# Side-chain requirements of an antibody Fv against a DUF2703 domain-containing protein

A binding site made largely of loops, with aromatic rings lying among charged groups, poses a problem of chemical balance. A partner must cover the nonpolar surfaces while ensuring that polar groups keep their water or find hydrogen bonds to replace it. The target here, a DUF2703 domain-containing protein from Chloroflexota (possibly a single domain of it), presented such a site to an antibody Fv.

Target sequence: MEVTMVLTELGKKYHDDIRKLLRESLAEAGLPDQPVEETMIRNDEEALPTKCLGSPTIRIDGFDVEYMEREPDERSAGVRYFNTMAGWKPIPEKGMLVRALQRAKERDQGK

Starting Fv: VH: EVQLQQSGPELEKPGASVKISCKASGYTFTNYMMNWVKQSNGKSLEWIGNINLLKDRISYNQKFKGRATLTVDKSSSTAYMQLKSLTSEDSAVYYCARGNLLRGILDYWGQGTTLTVSS VL: DIQMTQSPASLSASVGETVTITCRASKNVDIILAWYQQKQGKSPQLLVYNADELAEGVPSRFSGSGSGTQFSLKINSLQPEDFGSYYCQHFGGDTSTFGGGTKLEIK

This is the structural model for those sequences.
Amino acid sequence: MEVTMVLTELGKKYHDDIRKLLRESLAEAGLPDQPVEETMIRNDEEALPTKCLGSPTIRIDGFDVEYMEREPDERSAGVRYFNTMAGWKPIPEKGMLVRALQRAKERDQGK
Amino acid sequence: EVQLQQSGPELEKPGASVKISCKASGYTFTNYMMNWVKQSNGKSLEWIGNINLLKDRISYNQKFKGRATLTVDKSSSTAYMQLKSLTSEDSAVYYCARGNLLRGILDYWGQGTTLTVSS
Amino acid sequence: DIQMTQSPASLSASVGETVTITCRASKNVDIILAWYQQKQGKSPQLLVYNADELAEGVPSRFSGSGSGTQFSLKINSLQPEDFGSYYCQHFGGDTSTFGGGTKLEIK
Repeated sequence: MEVTMVLTELGKKYHDDIRKLLRESLAEAGLPDQPVEETMIRNDEEALPTKCLGSPTIRIDGFDVEYMEREPDERSAGVRYFNTMAGWKPIPEKGMLVRALQRAKERDQGK
Repeated sequence: EVQLQQSGPELEKPGASVKISCKASGYTFTNYMMNWVKQSNGKSLEWIGNINLLKDRISYNQKFKGRATLTVDKSSSTAYMQLKSLTSEDSAVYYCARGNLLRGILDYWGQGTTLTVSS
Repeated sequence: DIQMTQSPASLSASVGETVTITCRASKNVDIILAWYQQKQGKSPQLLVYNADELAEGVPSRFSGSGSGTQFSLKINSLQPEDFGSYYCQHFGGDTSTFGGGTKLEIK
């Protein structure tokens, strides 16, 4: 399982909360020691090669945690919003992360 | 190369219905939201509603709920807004606008469709 | 259920002046606020999103600021092409609300 996260300078206000949420989600999914590959970018020029959708961009086995295979084509270093039950938020729901991790865990067990 | 091409001007009588179209090109239609906005007297902007095409969810401004109906034809990349029980208060310019799923902004707008409702 | 109160409703200024337009939200909207410019006879165009990020191609004399309930759009060194109307907008995921608009006239 590969867990990657792209964070951006423009989203720095949320970095600590996002990191904490991802660690909590990993622990809840039974993966407390799963490494997270974090990449920090500064601007839109760096968003293209890193495939950044905005801060944060979290992918599990290359699939975005919100949109999966149907992610938008746009690339940006700005703040990214998630469509949550509480409305549009710059931090994903824990449930979204836990579900994405559990699906990936089940795929690895079926190998 | 993103374009939103709206249908032409409409002239209607009170009590009638109208259906305005918005043909999208230059992007993946189902990866965005399509919004509809009313502009009265060349000034006031009012959001009518949107369709989230990725999640197939329709949301309406409460003011327009029950009178406005938003639909799409995914095969032709065309969005529609139908407004029924027209009054003179519905005379306005109506825009479609693409909603960005990542940022919640209306980043591309159609040219507008003028609706005139008169006796 | 969020209301956006925009002020002033109209503003006259000379080329080269600096102007500020404000937008107040009835509830905390964090930074989820955009600004649009509409020139006469044209569709609105995005200027600013996430309260302070300029859209592509927008001149640096424009700047947005604020968070929570109070937001501003500032235009430094006003140019003739800046004449028109300006709108703030909040998008709450399922709903959207516009401010009442500000008409900027060049003296």

All structures, and all judgements of whether a mutation helped, harmed or preserved binding, were computed rather than measured. Each mutant was built from and compared with the best design so far, termed the reference. Numbering is sequential along each chain; binder residues are labelled VH or VL, and unlabelled residues belong to the target.

In the starting model, CDR-H3 lay against the target's loops, where VH Leu102 formed a backbone hydrogen bond with Tyr81 and VH Arg103 paired with Glu74. VH Met33, VL Ile32 and VL Phe91 gathered around Trp88, while VL Asp30 reached the helical residues Lys13 and Tyr14.

## VH L101W

The CDR-H3 mutation VH L101W was predicted to weaken binding to the target. The leucine had rested against Tyr67 and hydrogen-bonded to it through its own backbone. The mutant could not be placed reliably, so a poor fit of the larger indole ring was only an inference. The starting design remained the reference.

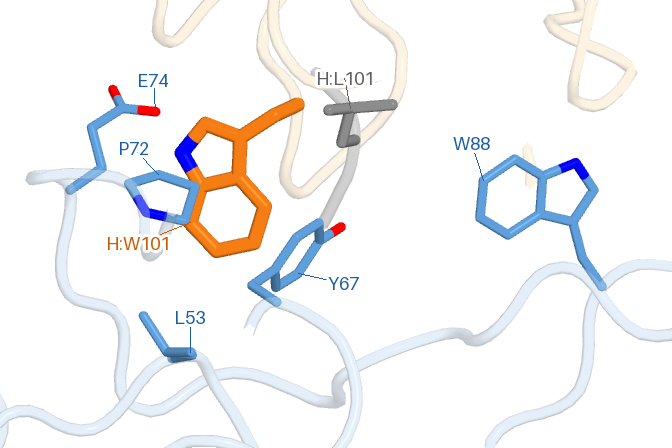
VH L101W near target Tyr67, Pro72 and Trp88, with the old side chain in gray, the new one in orange and target residues in blue. The close-ups each come from a single predicted structure, whose polar contacts are dashed; some don't hold up in repeat predictions, and the text doesn't count them.

## VH R103I and VL F91V

Computationally, the binder carrying VH R103I and VL F91V bound less favorably than the reference and was set aside. The arginine had supplied a salt bridge to Glu74 and a hydrogen bond to Ser76, and the CDR-L3 phenylalanine had lain against Trp88. No dependable complex emerged, and the loss could not be divided between the mutations.

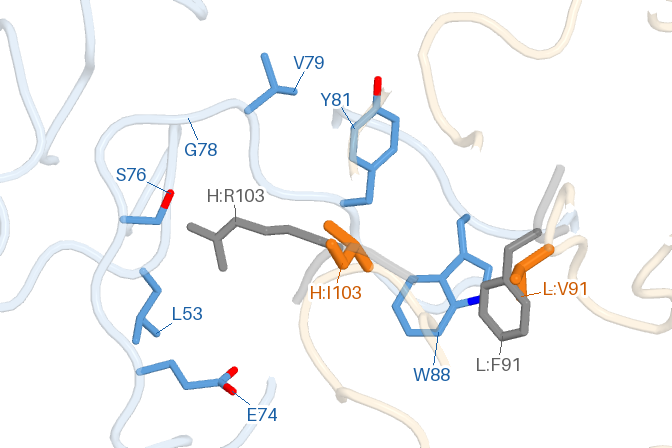
VH R103I and VL F91V, with target Glu74, Ser76, Tyr81 and Trp88.

## VH R57M and VH L102Q

Introducing VH R57M with VH L102Q gave looser predicted binding, and neither was kept. VH Arg57, in CDR-H2, had only grazed Asn83, whereas VH Leu102 had nestled among Leu53, Pro72 and Arg80. A polar amide might be costly to bury there, but the paired mutations and an uncertain binding geometry left this unproven.

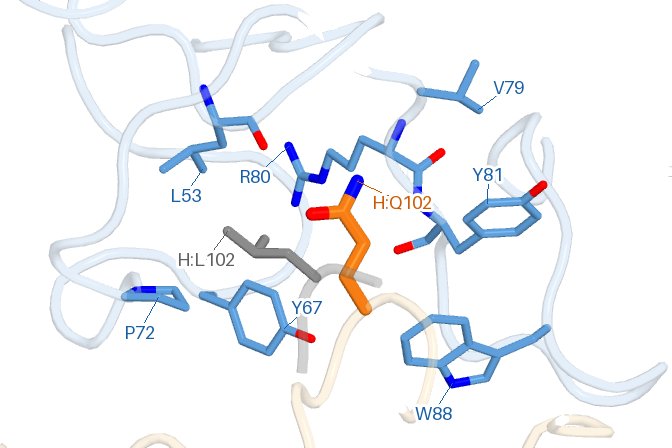
VH L102Q laid onto the earlier design's pose, among target Leu53, Pro72, Arg80 and Tyr81.

## VH G104V

In CDR-H3, VH G104V was predicted to strengthen binding. Glycine had scarcely reached Trp88, while valine packed against both Tyr81 and Trp88, probably filling space beside the rings. The gain came despite loss of the backbone hydrogen bond from VH Leu101 to Tyr67 and of the contact between VL Phe91 and Trp88. This mutant became the reference.

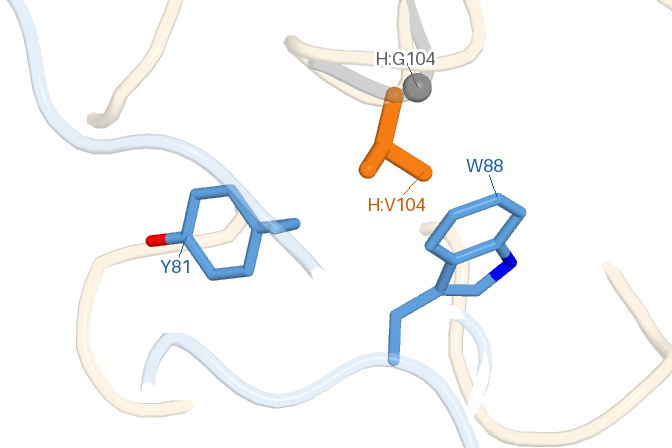
VH G104V beside target Tyr81 and Trp88.

## VL D30R

The mutant carrying VL D30R compared unfavorably with the reference in computed binding and was discarded. The CDR-L1 aspartate had formed a salt bridge with Lys13 and a hydrogen bond with Tyr14. Arginine would bring positive charge toward that lysine, a plausible penalty, although the mutant's placement was unresolved.

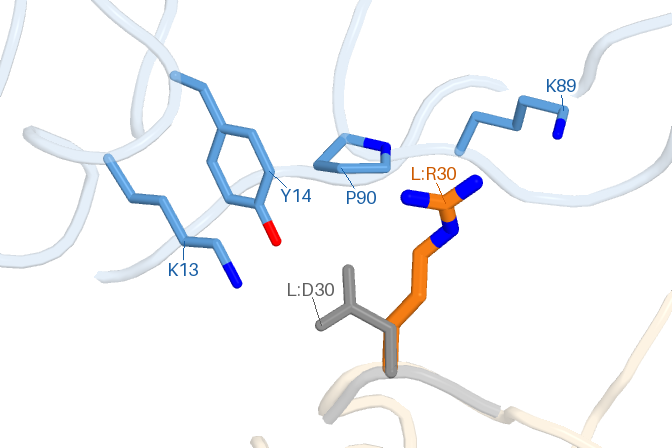
VL D30R near target Lys13, Tyr14 and Lys89.

## VH R103L

When VH R103L was introduced, modelled binding loosened, and arginine was retained. Leucine could reproduce neither the salt bridge to Glu74 nor the hydrogen bond to Ser76. No trustworthy pose was obtained, but this single mutation suggested that nonpolar bulk was no substitute for those interactions.

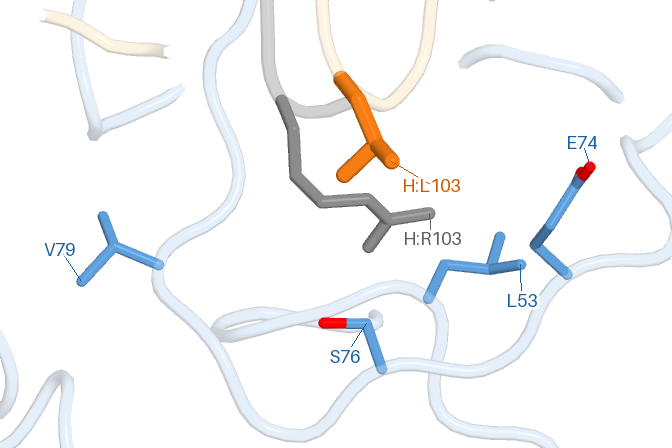
VH R103L with target Leu53, Glu74, Ser76 and Val79.

## VH L101I

The isomeric mutation VH L101I left predicted binding about as it was. In the reference, leucine touched Tyr67 and Trp88; isoleucine kept Tyr67 and exchanged Trp88 for Pro72. One nonpolar contact apparently compensated for another, and the reference was unchanged.

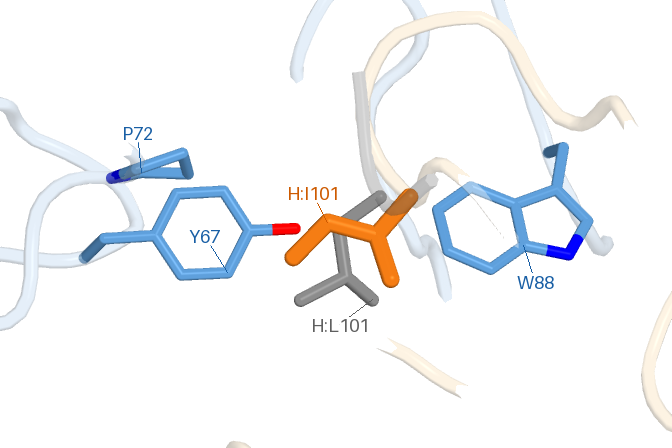
VH L101I among target Tyr67, Pro72 and Trp88.

## VH L54I

Computationally, the VH L54I mutant bound comparably to the reference and was not adopted. The CDR-H2 leucine had lain against Tyr67 and Arg70, whereas isoleucine kept the former contact and met Arg70 through a backbone hydrogen bond. Elsewhere, VH Asn31 reached Glu71 and VH Arg103 hydrogen-bonded to the Val79 backbone, without net benefit.

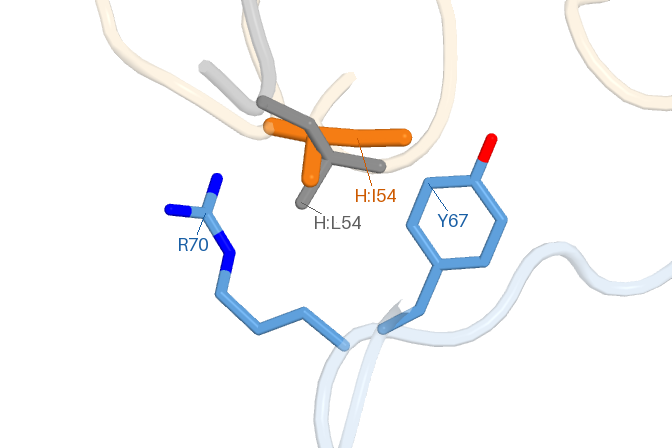
VH L54I beside target Tyr67 and Arg70.

## VH L101D and VH R103T

Combining VH L101D with VH R103T produced much looser predicted binding, and both were rejected. Aspartate put a charge where leucine had met Tyr67 and Trp88, and threonine removed a cationic partner of Glu74. Either could have been costly, and no reliable structure was available to show what replaced the old contacts.

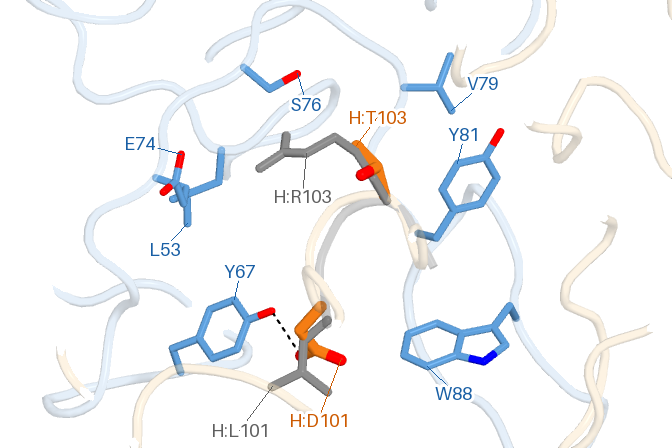
VH L101D and VH R103T, with target Tyr67, Glu74, Ser76 and Trp88.

## VH R103E

The charge reversal VH R103E was predicted to weaken binding greatly and was not kept. Although the mutant's orientation was uncertain, a carboxylate near Glu74 would turn attraction into repulsion. This would explain why glutamate fared worse than neutral leucine at the same position.

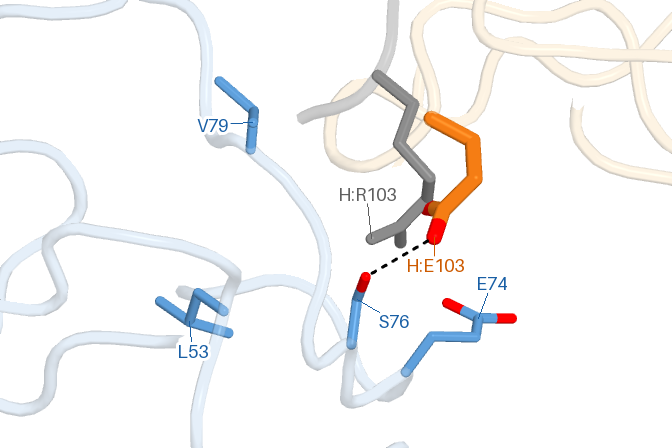
VH R103E near target Glu74 and Ser76.

## VL G93T

The binder carrying VL G93T roughly matched the reference in computed binding. The CDR-L3 glycine had made only glancing contact with Gly87 and Trp88, and threonine settled against Gly87. The position seemed to have room for a small side chain without rewarding it, so glycine stayed.

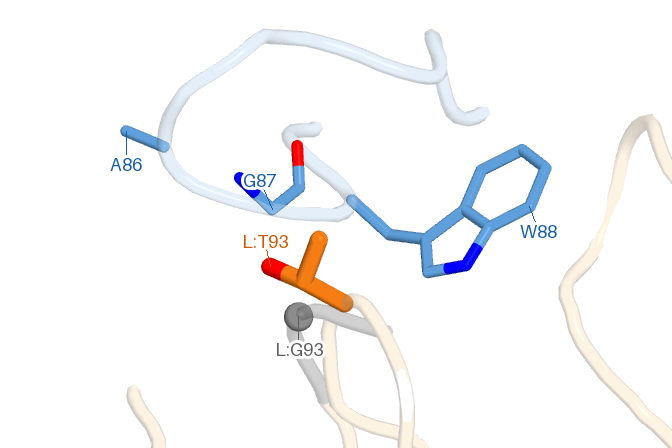
VL G93T beside target Ala86, Gly87 and Trp88.

## VH L54F and VL E53Q

Introducing VH L54F together with VL E53Q gave much tighter predicted binding. Phenylalanine preserved the contacts with Tyr67 and Arg70 and extended to Glu66. In CDR-L2, glutamate had only skirted Leu10, Gly78 and Val79, whereas glutamine rested on Leu10. VH Asn31 also gained a hydrogen bond to the Arg70 backbone, and VH Leu102 reached Tyr67.

The broader ring may have covered more surface, and a neutral amide may have been easier to bury beside leucine, but neither mutation was tested alone. Both entered the new reference.

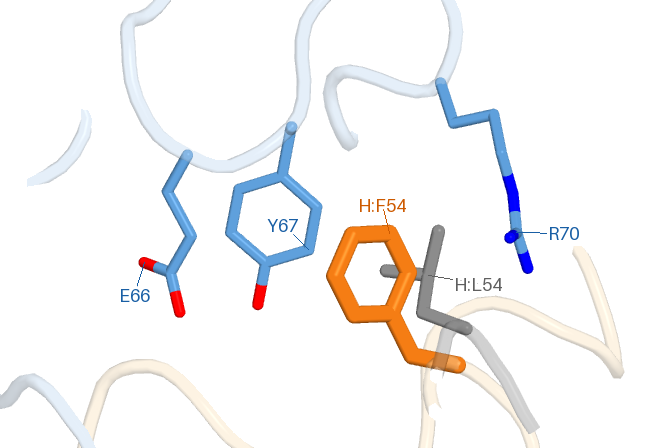
VH L54F with target Glu66, Tyr67 and Arg70.

## VH D107F

The CDR-H3 mutation VH D107F weakened modelled binding and was dropped. Aspartate had sat close to the like-charged Glu74, so its removal might have seemed helpful, yet phenylalanine found no stable target contact. VH Thr30 and VH Asn31 lost their hydrogen bonds to Arg70, VH Leu101 shifted from Trp88 to Pro72, and VL Asn50 engaged Tyr81. These scattered changes suggested that the aspartate helped to maintain loop shape.

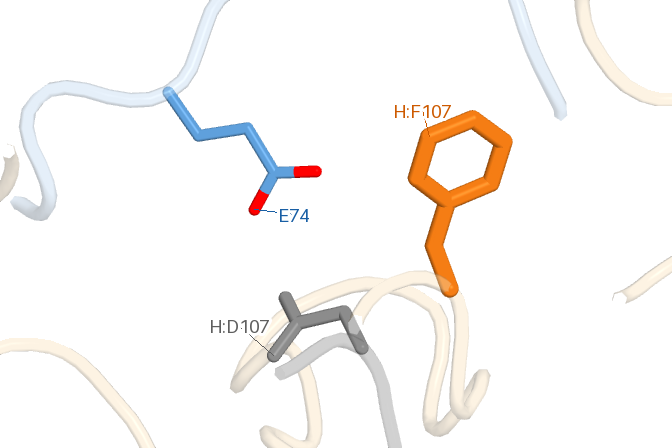
VH D107F and target Glu74.

## VH R57L and VH L102F

Computationally, the mutant with VH R57L and VH L102F bound far less favorably than the reference, which was retained. VH Arg57 had by now formed a hydrogen bond to Asn83, and its replacement made no lasting contact. VH Phe102 kept Leu53, Glu74, Arg80 and the backbone bond with Tyr81, but traded Tyr67 for Pro72.

VH Lys55 gained a salt bridge to Glu66, while the CDR-H1 hydrogen bonds to Arg70 and the contact of VH Leu101 with Trp88 disappeared. The lost arginine, the bulkier ring or both could have been responsible.

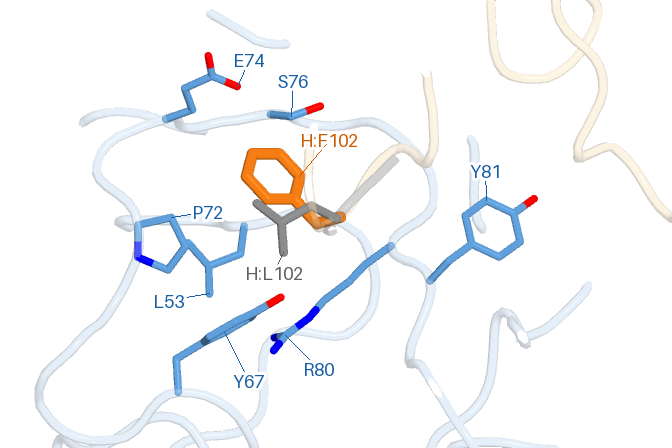
VH L102F among target Leu53, Tyr67, Pro72, Arg80 and Tyr81.

## VH L101Y

With VH L101Y, predicted binding became much looser, and leucine was kept. The leucine had packed against Trp88, whereas tyrosine also reached Tyr67 and Asn83; meanwhile, VL Phe91 replaced VL Ile32 against Trp88. These contacts did not readily explain so large a loss, though the result agreed with the tryptophan mutant in disfavoring an aromatic residue here.

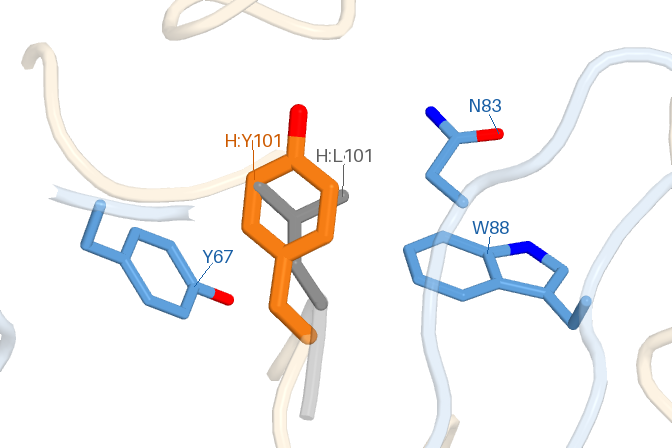
VH L101Y with target Tyr67, Asn83 and Trp88.

## VH K55Y

In CDR-H2, VH K55Y was predicted to strengthen binding. Lysine had merely brushed Asn83, while tyrosine both lay against Glu66 and hydrogen-bonded to it. A ring bearing a hydroxyl probably suited glutamate's combination of nonpolar stem and polar tip. This mutant became the reference.

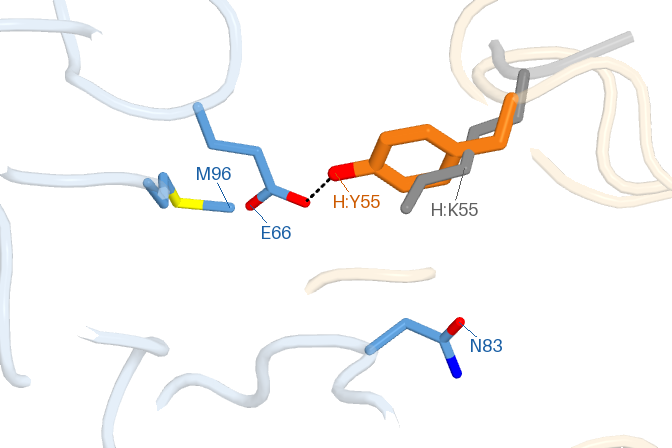
VH K55Y near target Glu66, Asn83 and Met96.

## VH G99L and VL Q53K

The binder carrying VH G99L and VL Q53K fell far below the reference in computed binding and was rejected. In CDR-H3, leucine reached Trp88 where glycine had made no persistent contact, and VL Lys53 stayed against Leu10. VH Leu101 gained Tyr67 and VH Leu102 gained Pro72, but VH Tyr32 lost its hydrogen bond to Glu74, and VH Phe54 and VH Tyr55 no longer packed against Glu66. Added bulk may have displaced neighboring loops, although a penalty from the new charge could not be excluded.

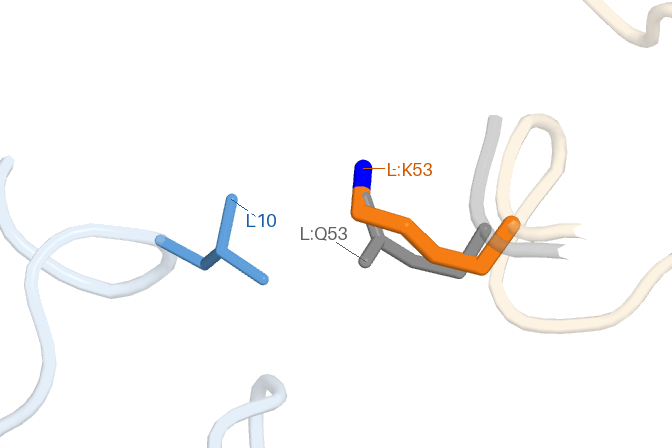
VL Q53K beside target Leu10.

## The Fv with VH L54F, K55Y and G104V and VL E53Q

The best design overall carried these four mutations. Its predicted binding was far better than that of the starting Fv, and its interface was modelled with confidence.

Final Fv: VH: EVQLQQSGPELEKPGASVKISCKASGYTFTNYMMNWVKQSNGKSLEWIGNINLFYDRISYNQKFKGRATLTVDKSSSTAYMQLKSLTSEDSAVYYCARGNLLRVILDYWGQGTTLTVSS VL: DIQMTQSPASLSASVGETVTITCRASKNVDIILAWYQQKQGKSPQLLVYNADQLAEGVPSRFSGSGSGTQFSLKINSLQPEDFGSYYCQHFGGDTSTFGGGTKLEIK

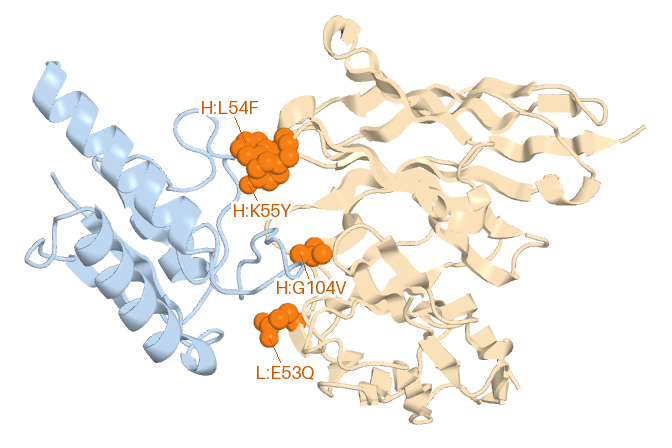
The whole final complex, with the target in pale blue, the binder in pale orange and side chains that differ from the start as orange spheres.

At the target's Tyr81 and Trp88, the predictions favored nonpolar side chains of moderate size: VH Val104 and VL Ile32 against both rings, supported by VH Met33, VH Leu101 and VL Ile31. VH Leu102 added packing and a backbone bond to Tyr81, although its replacements were tested only in pairs. Near Glu66, Tyr67 and Arg70, they favored aromatic residues, namely VH Tyr55 and VH Phe54, the latter assessed jointly with neutral VL Gln53 beside Leu10.

Among polar positions, the predictions favored an acid at VL 30, facing Lys13 and Tyr14, and hydrogen-bond donors or cations around Glu74, supplied in the final model by VH Tyr32, VH Arg98 and VH Asn100. Arginine was also preferred at VH 103 whenever tested, although its earlier salt bridge was not among the final contacts.

The changes to avoid, on these predictions, were charge reversal at VL 30 or VH 103, leucine at VH 103, large aromatic residues at VH 101 and phenylalanine at VH 107. Added bulk at VH 99 or VH 102, loss of VH Arg57 or VL Phe91, and lysine at VL 53 were suspect only from paired mutations. Extra contact appeared useful only where the side chain's size and polarity suited its surroundings.